Side-chain changes in a minibinder against an actinomycete monooxygenase

The target is an antibiotic biosynthesis monooxygenase from Actinomycetes. The site consists mainly of a helical stretch and the loop that follows it, and presents hydrophobic side chains, charged groups and exposed backbone. Every structure here is computed, and every effect reflects a model's assessment of the interface rather than a measurement.

Target sequence: MYEEVTMTGDAAAPGSAHALINRLTTKPGQRGRVVEILIESGRRFDDNPACLLYLVTEAADDPDVIWVTDLWTSRQEHQTALADPALRPYIEQAMPLLVGMPEQIPVRPVGGKTPLAGM

Starting binder sequence: MKTEKEEIRENFERIKRQVRKAMEEGDPNQLEIIMYFIRYFKKDIESDSETDEEFKEEIVEKLDELLDIIRRYLRRRRRRRRR

Folding the sequences together gives this model.
């Protein structure tokens, strides 16, 4: 599966959409609270047309794991949105509830039923 | 199953990678967020009672060095933008 995301996509789309898949591991019992923080902080993206997807999911088989999937029109727009100082208090609230720094899984969007394909 | 020592080591390596990436991309906001994580991580290490003290002291010292590197980078960036 991963290898079927081909070299063609990398070569064809410099400056294309920016996708992030983050795994957050929470301290025992804290997943629900971190989910609340992620959803509330993510409301800052509700009216941002550069944010095409912000999906918070709980791992079905690990009670301490959250997966967050984002899709942005560009890396720069993502960086700009994250620089909003209103996000800082949410980050500060979440940090003590995590086991470590969130892990970003390297991915490149290539297509499918998505906002990217002229949705 | 991971030990506390292994978790500390893995988190430290992840922080280093993310610092390098944020500096390469010129993302000062991400660097400020990482500094906040480092400060929390130091407190978490200090409260850990299962990992040997020599290892914990080594990691805290390296985290302090990393904080200094980030601070110097951010100060140089601010000076270049001032009139």
């Amino acid at each position: 599966m991963y290898e079927e995301v081909t070299m063609t996509g990398d070569a064809a789309a410099p400056g294309s959409a920016h996708a992030l898949i983050n795994r957050l591991t929470t301290k025992p019992g804290q997943r629900g609270r971190v989910v609340e923080i992620l959803i509330e902080s993510g409301r800052r993206f509700d009216d941002n047309p550069a944010c095409l997807l912000y999906l918070v999911t709980e791992a079905a088989d690990d009670p301490d794991v959250i997966w967050v999937t984002d899709l942005w029109t560009s890396r720069q727009e993502h960086q700009t949105a994250l620089a909003d100082p209103a996000l800082r208090p949410y980050i500060e609230q979440a940090m003590p509830l995590l086991v470590g720094m969130p892990e970003q899984i390297p991915v490149r969007p290539v297509g499918g039923k998505t906002p990217l394909a002229g949705m | 199953m991971k030990t506390e020592k292994e978790e500390i080591r893995e988190n430290f390596e992840r922080i280093k990678r993310q610092v390098r990436k944020a500096m390469e991309e010129g993302d000062p906001n991400q660097l400020e967020i990482i500094m906040y994580f480092i400060r929390y991580f130091k407190k978490d290490i200090e409260s850990d009672s299962e990992t040997d003290e020599e290892f914990k002291e080594e990691i805290v010292e390296k985290l302090d060095e990393l904080l200094d590197i980030i601070r110097r980078y951010l100060r140089r960036r601010r000076r270049r933008r001032r009139r």

The binder has 83 residues and meets the site chiefly through its first two helices. Each step edits the incumbent, the best binder so far, and is judged against it. Edits carry forward only when they produce a new incumbent.

The first step, p.Phe37Met in helix 2, is predicted to diminish binding. Phenylalanine lies against target Met95, Leu98, Met101 and Pro102, whereas methionine reaches only Met95 and Met101. A narrow, flexible chain probably covers this hydrophobic patch less well than a ring.

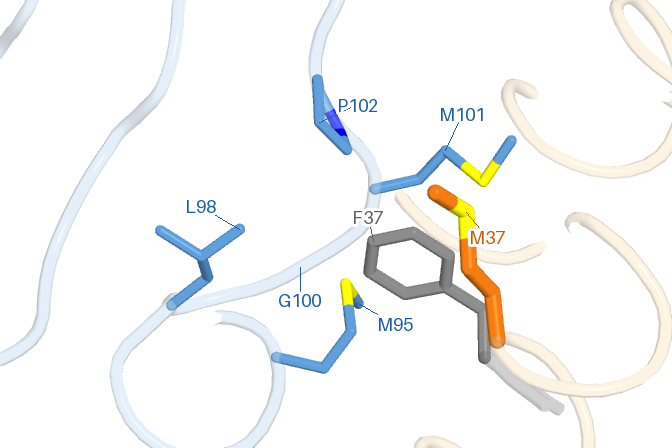
The p.Phe37Met edit, with the old side chain gray, the new one orange, and target Met95, Leu98, Gly100, Met101 and Pro102 blue. The close-ups each come from a single predicted structure, whose polar contacts are dashed; the text counts only contacts that most of the models share.

Combining p.Glu25Lys in helix 1 with p.Ile33Ala in helix 2 has a strongly negative predicted effect. In the incumbent, Glu25 forms a salt bridge with target Arg75, and Ile33 rests on target Ile91. The variant cannot be placed reliably, so its contacts are unknown. Charge repulsion and lost hydrophobic bulk are both plausible causes, but the step does not separate them.

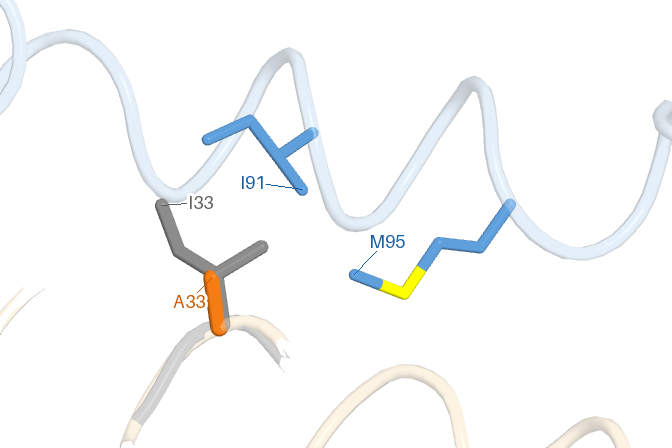
The p.Ile33Ala edit near target Ile91 and Met95, with the variant superimposed on the earlier design's pose.

With p.Phe37Val, the modelled interaction gets weaker. Valine keeps target Met95 and Met101 but loses Leu98 and Pro102, again suggesting incomplete coverage of the patch. Nearby, binder Ile33 gains target Leu82, and binder Tyr36 exchanges target Met95 for Ile91. The starting design remains the incumbent.

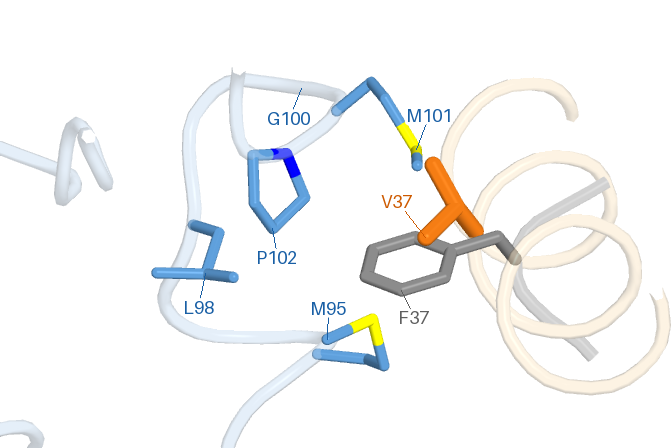
The p.Phe37Val edit beside target Met95, Leu98, Met101 and Pro102.

The edit p.Asn29Pro, at the start of helix 2, is predicted to boost binding. Asparagine touches only target Ala83, while proline also meets Gln79 and Leu82, and binder Ile33 gains contact with target Leu82. Proline is well suited to the first turn of a helix, and its compact ring may fit the opposing helical surface more closely. This variant becomes the incumbent.

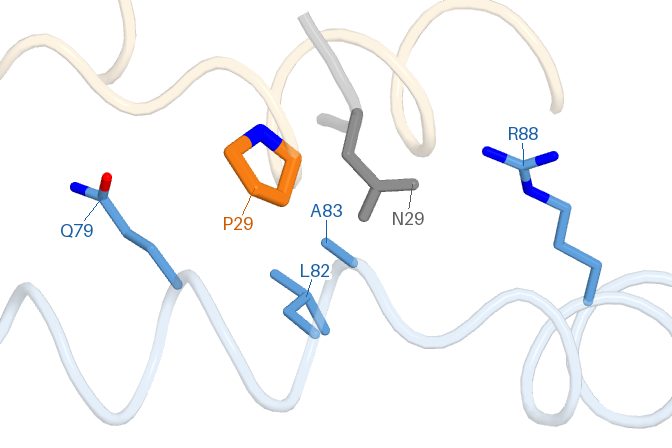
The p.Asn29Pro edit with target Gln79, Leu82, Ala83 and Arg88.

In helix 1, p.Asn11Ile is predicted to be damaging and is discarded. Both side chains contact target Gly100, but isoleucine cannot make asparagine's hydrogen bond to the backbone of target Met101. Binder Arg14 also stops packing against that methionine. The exposed loop backbone appears to prefer a polar partner here.

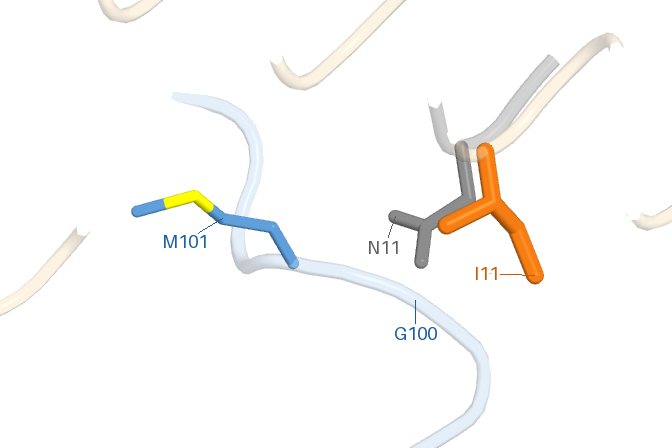
The p.Asn11Ile edit beside target Gly100 and Met101.

At the binder's C terminus, p.Arg83Leu has a neutral predicted effect. Neither residue makes lasting contact with the target, which probably explains why the lost charge matters little. The incumbent keeps arginine.

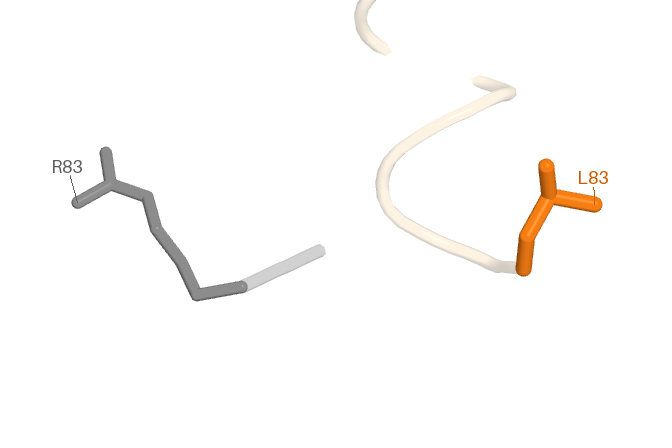
The p.Arg83Leu edit, with the old binder superimposed on the new pose and no target residue near enough to draw.

For p.Phe37Trp, the predicted effect is positive. Tryptophan preserves the contacts with target Met95, Leu98, Met101 and Pro102 and adds Gly100. Glycine leaves the backbone accessible to a flat ring, and the broader indole seems to cover more of the patch. Trp37 joins Pro29 in the incumbent.

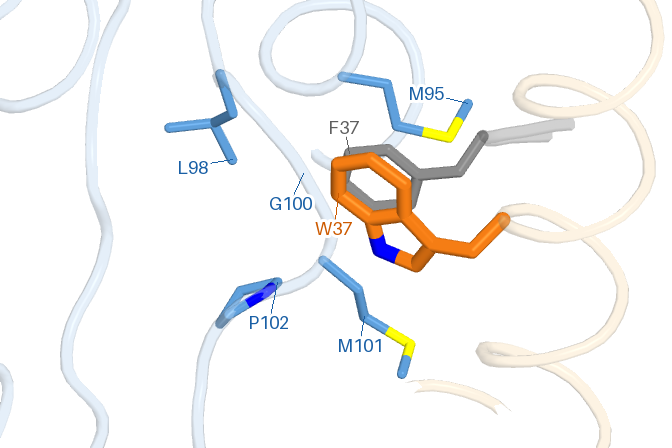
The p.Phe37Trp edit among target Met95, Leu98, Gly100, Met101 and Pro102.

The helix 1 edit p.Gln18Asn leaves the modelled interaction about as strong as before. The shorter amide still lies against target Met101 and Gln104 and hydrogen bonds to the backbone of Pro102, so either length seems adequate. The binder retains Gln18.

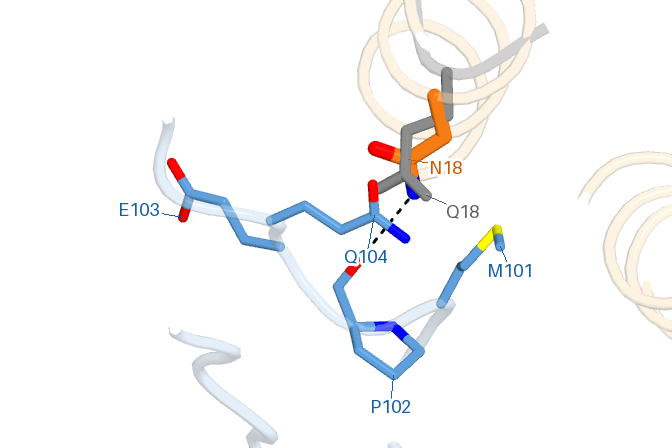
The p.Gln18Asn edit alongside target Met101, Pro102, Glu103 and Gln104.

Next, p.Glu25Asp is predicted to be tolerated, without an advantage that would carry it forward. Aspartate maintains both the packing and the salt bridge with target Arg75, suggesting that this charge pair can accommodate a shorter side chain.

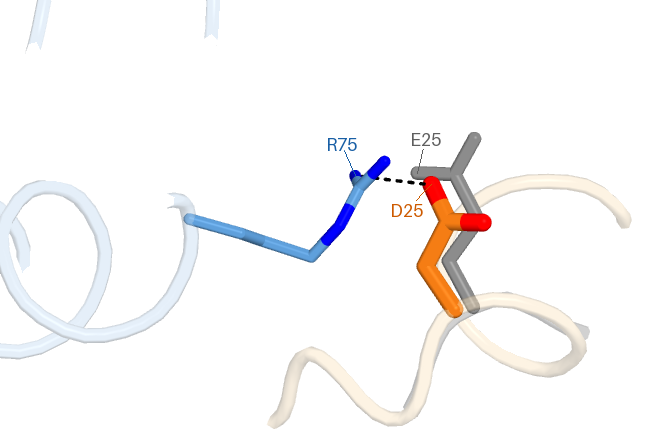
The p.Glu25Asp edit opposite target Arg75.

With p.Trp37Ile, the modelled interaction gets much weaker. Isoleucine holds target Met95 and Met101 but gives up Leu98, Gly100 and Pro102, and a new contact between binder Tyr36 and target Ile91 does not compensate. Taken with methionine and valine, this implies that hydrophobicity alone is insufficient and that a broad aromatic surface matters. Tryptophan stays.

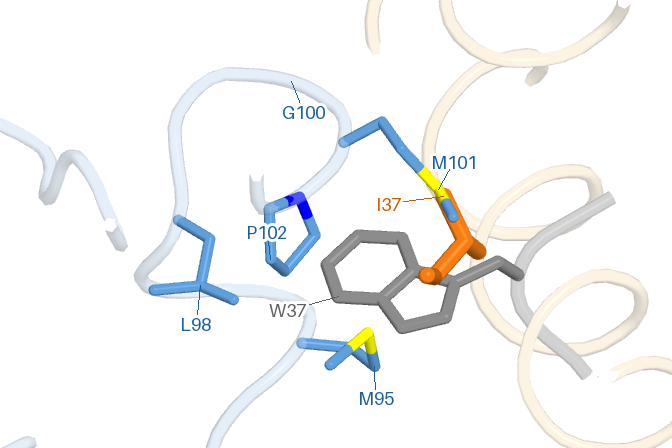
The p.Trp37Ile edit with target Met95, Leu98, Gly100, Met101 and Pro102.

In helix 3, p.Arg77Phe is predicted to make little difference to binding. Neither arginine nor phenylalanine engages the target consistently, so the ring apparently finds no surface to settle on. The incumbent stands.

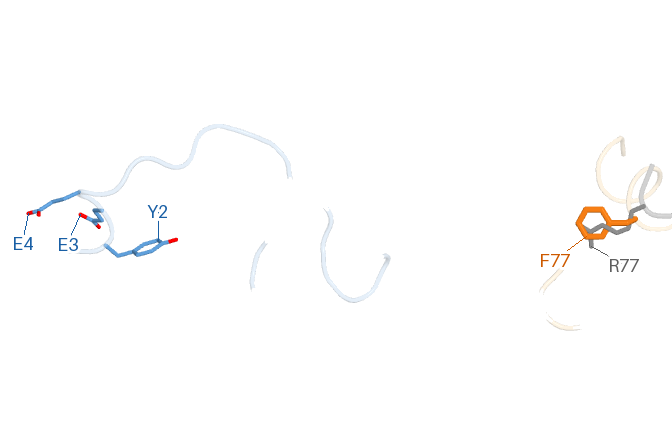
The p.Arg77Phe edit with target Tyr2, Glu3 and Glu4.

The predicted effect of p.Ile33Leu is neutral, and the edit is not adopted. Isoleucine contacts target Leu82 and Ile91, while leucine keeps only Ile91. Similar hydrophobic bulk may be enough despite the different branching.

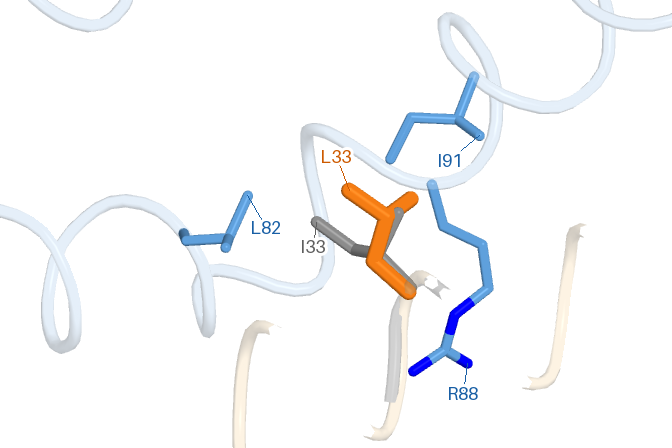
The p.Ile33Leu edit near target Leu82, Arg88 and Ile91.

Back in helix 1, p.Ile15Val leaves predicted binding essentially unchanged. Valine reaches target Met101 just as isoleucine does, so the extra carbon seems dispensable. The incumbent is retained.

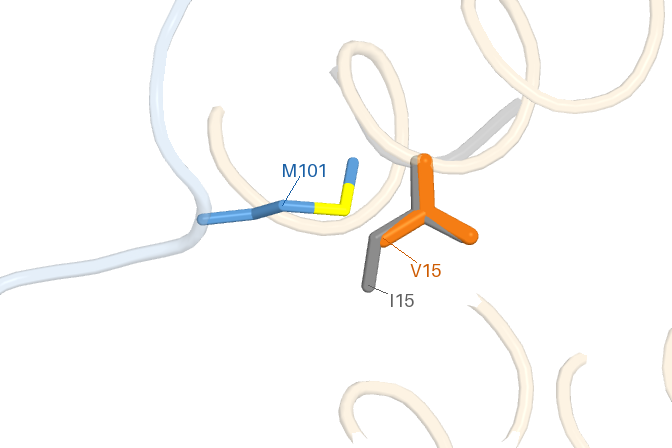
The p.Ile15Val edit beside target Met101.

Together, p.Arg77Ile and p.Arg81Tyr are predicted to be tolerated but bring no gain. These helix 3 positions lack persistent target contacts before and after the change, although binder Ile33 now touches target Arg88. Neither edit is kept.

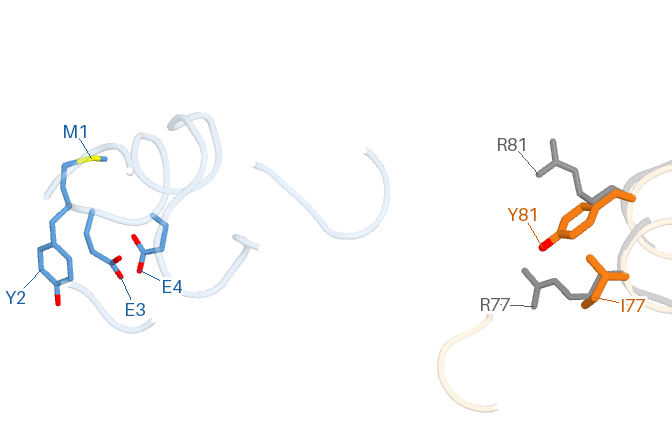
The p.Arg77Ile and p.Arg81Tyr edits with target Met1, Tyr2, Glu3 and Glu4.

The pairing of p.Ile15Phe with p.Asp27Glu is predicted to be advantageous. Phenylalanine takes over isoleucine's contact with target Met101. In the loop between the binder's first two helices, glutamate keeps aspartate's contact with target Gln79 and also reaches Arg75, forming a salt bridge. Binder Gln18 gains a hydrogen bond to the backbone of target Gln104, and binder Tyr36 meets target Ile91. The backbone of binder Gln30 replaces that of Gly26 in hydrogen bonding to target Gln79. The longer acid, the aromatic ring against methionine, or both could be responsible, as neither edit is tested alone. Both enter the incumbent.

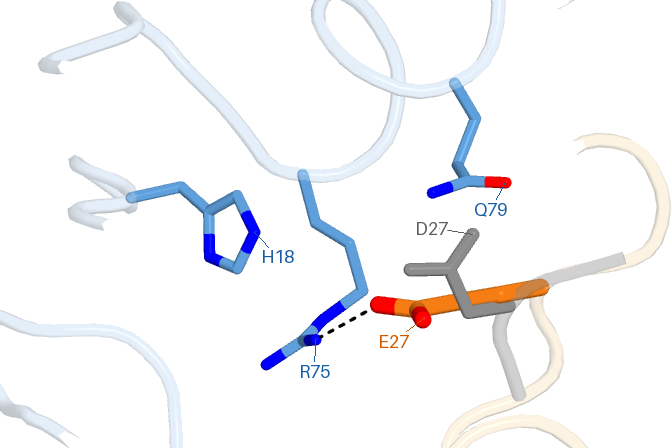
The p.Asp27Glu edit with target His18, Arg75 and Gln79.

In helix 2, p.Tyr36Met with p.Tyr40His has no appreciable predicted effect. Binder Met36 keeps target Arg88, Ile91 and Glu92, but loses the contact with Met95 and the hydrogen bond to Glu92. Binder His40 preserves tyrosine's packing against target Met95 and Pro96 and adds a hydrogen bond to the Met95 backbone. The changes may offset each other or may each be minor. Both tyrosines remain.

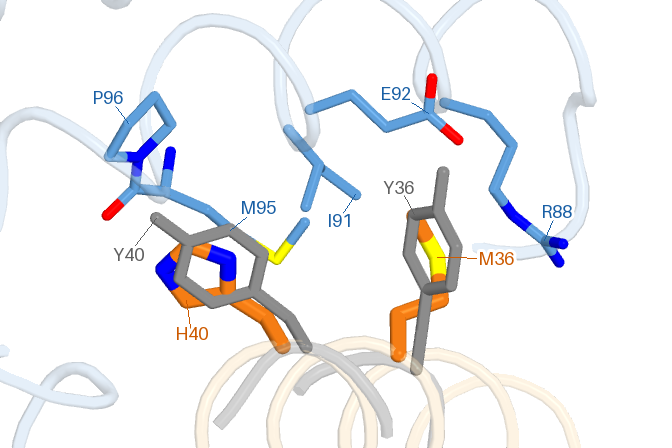
The p.Tyr36Met and p.Tyr40His edits along target Arg88, Ile91, Glu92, Met95 and Pro96.

The edit p.Tyr40Arg is predicted to diminish binding sharply and is rejected. Arginine hydrogen bonds to the backbone of target Met95 and Leu98, but abandons the packing against Met95 and Pro96 and brings a positive charge close to target Lys27. The binder shifts, so that its Ile33 meets target Met101 and its Trp37 meets target Val99. Meanwhile, binder Asn11 loses its hydrogen bond to the backbone of target Val99, and binder Arg14 loses both its hydrogen bond and its packing with target Met101. Repulsion and removal of the ring probably unsettle the wider interface.

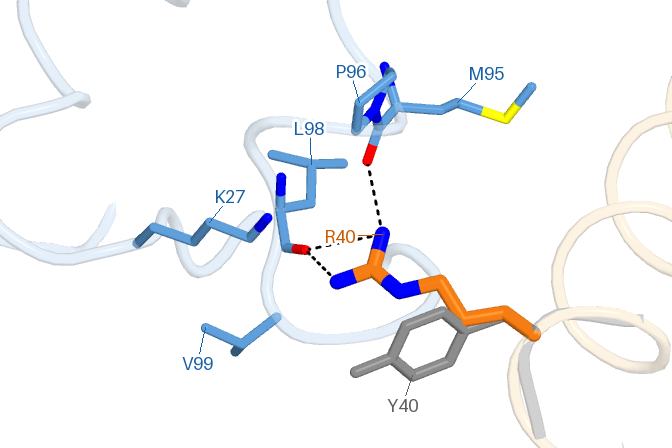
The p.Tyr40Arg edit near target Lys27, Met95, Pro96, Leu98 and Val99, with the old binder superimposed on the new pose.

The best design overall carries p.Ile15Phe, p.Asp27Glu, p.Asn29Pro and p.Phe37Trp. Its modelled interaction is much stronger than that of the starting binder, and its interface is predicted with confidence.

Final binder sequence: MKTEKEEIRENFERFKRQVRKAMEEGEPPQLEIIMYWIRYFKKDIESDSETDEEFKEEIVEKLDELLDIIRRYLRRRRRRRRR

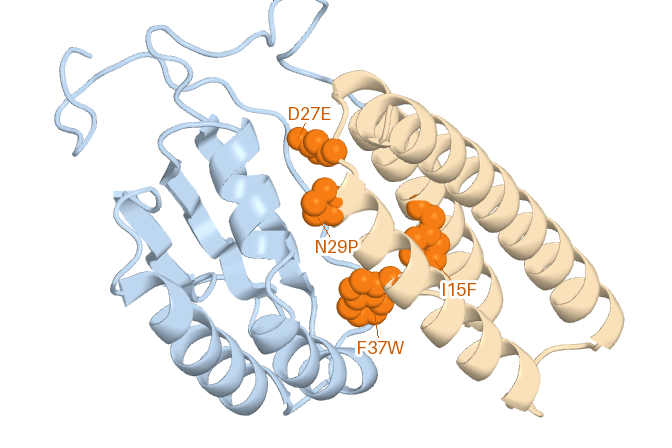
The final complex, with the target pale blue, the binder pale orange, and side chains that differ from the start shown as orange spheres.

Against this target, the predictions favor a large aromatic residue at binder position 37, with tryptophan the best of those tried, spanning the patch from target Met95 to Pro102. They also favor proline at position 29 against target Gln79, Leu82 and Ala83. Isoleucine or leucine serves at binder position 33, and a ring appears useful at position 40. Amides at binder positions 11 and 18 suit the target's loop backbone, while an acid of either length at position 25 pairs with target Arg75. Binder Phe15 and Glu27 are favored as a pair, and the edits near the C terminus offer no predicted benefit. The predictions argue against smaller, nonaromatic side chains at position 37, removing the hydrogen bonding group at position 11, arginine at position 40, and lysine at position 25 combined with alanine at position 33.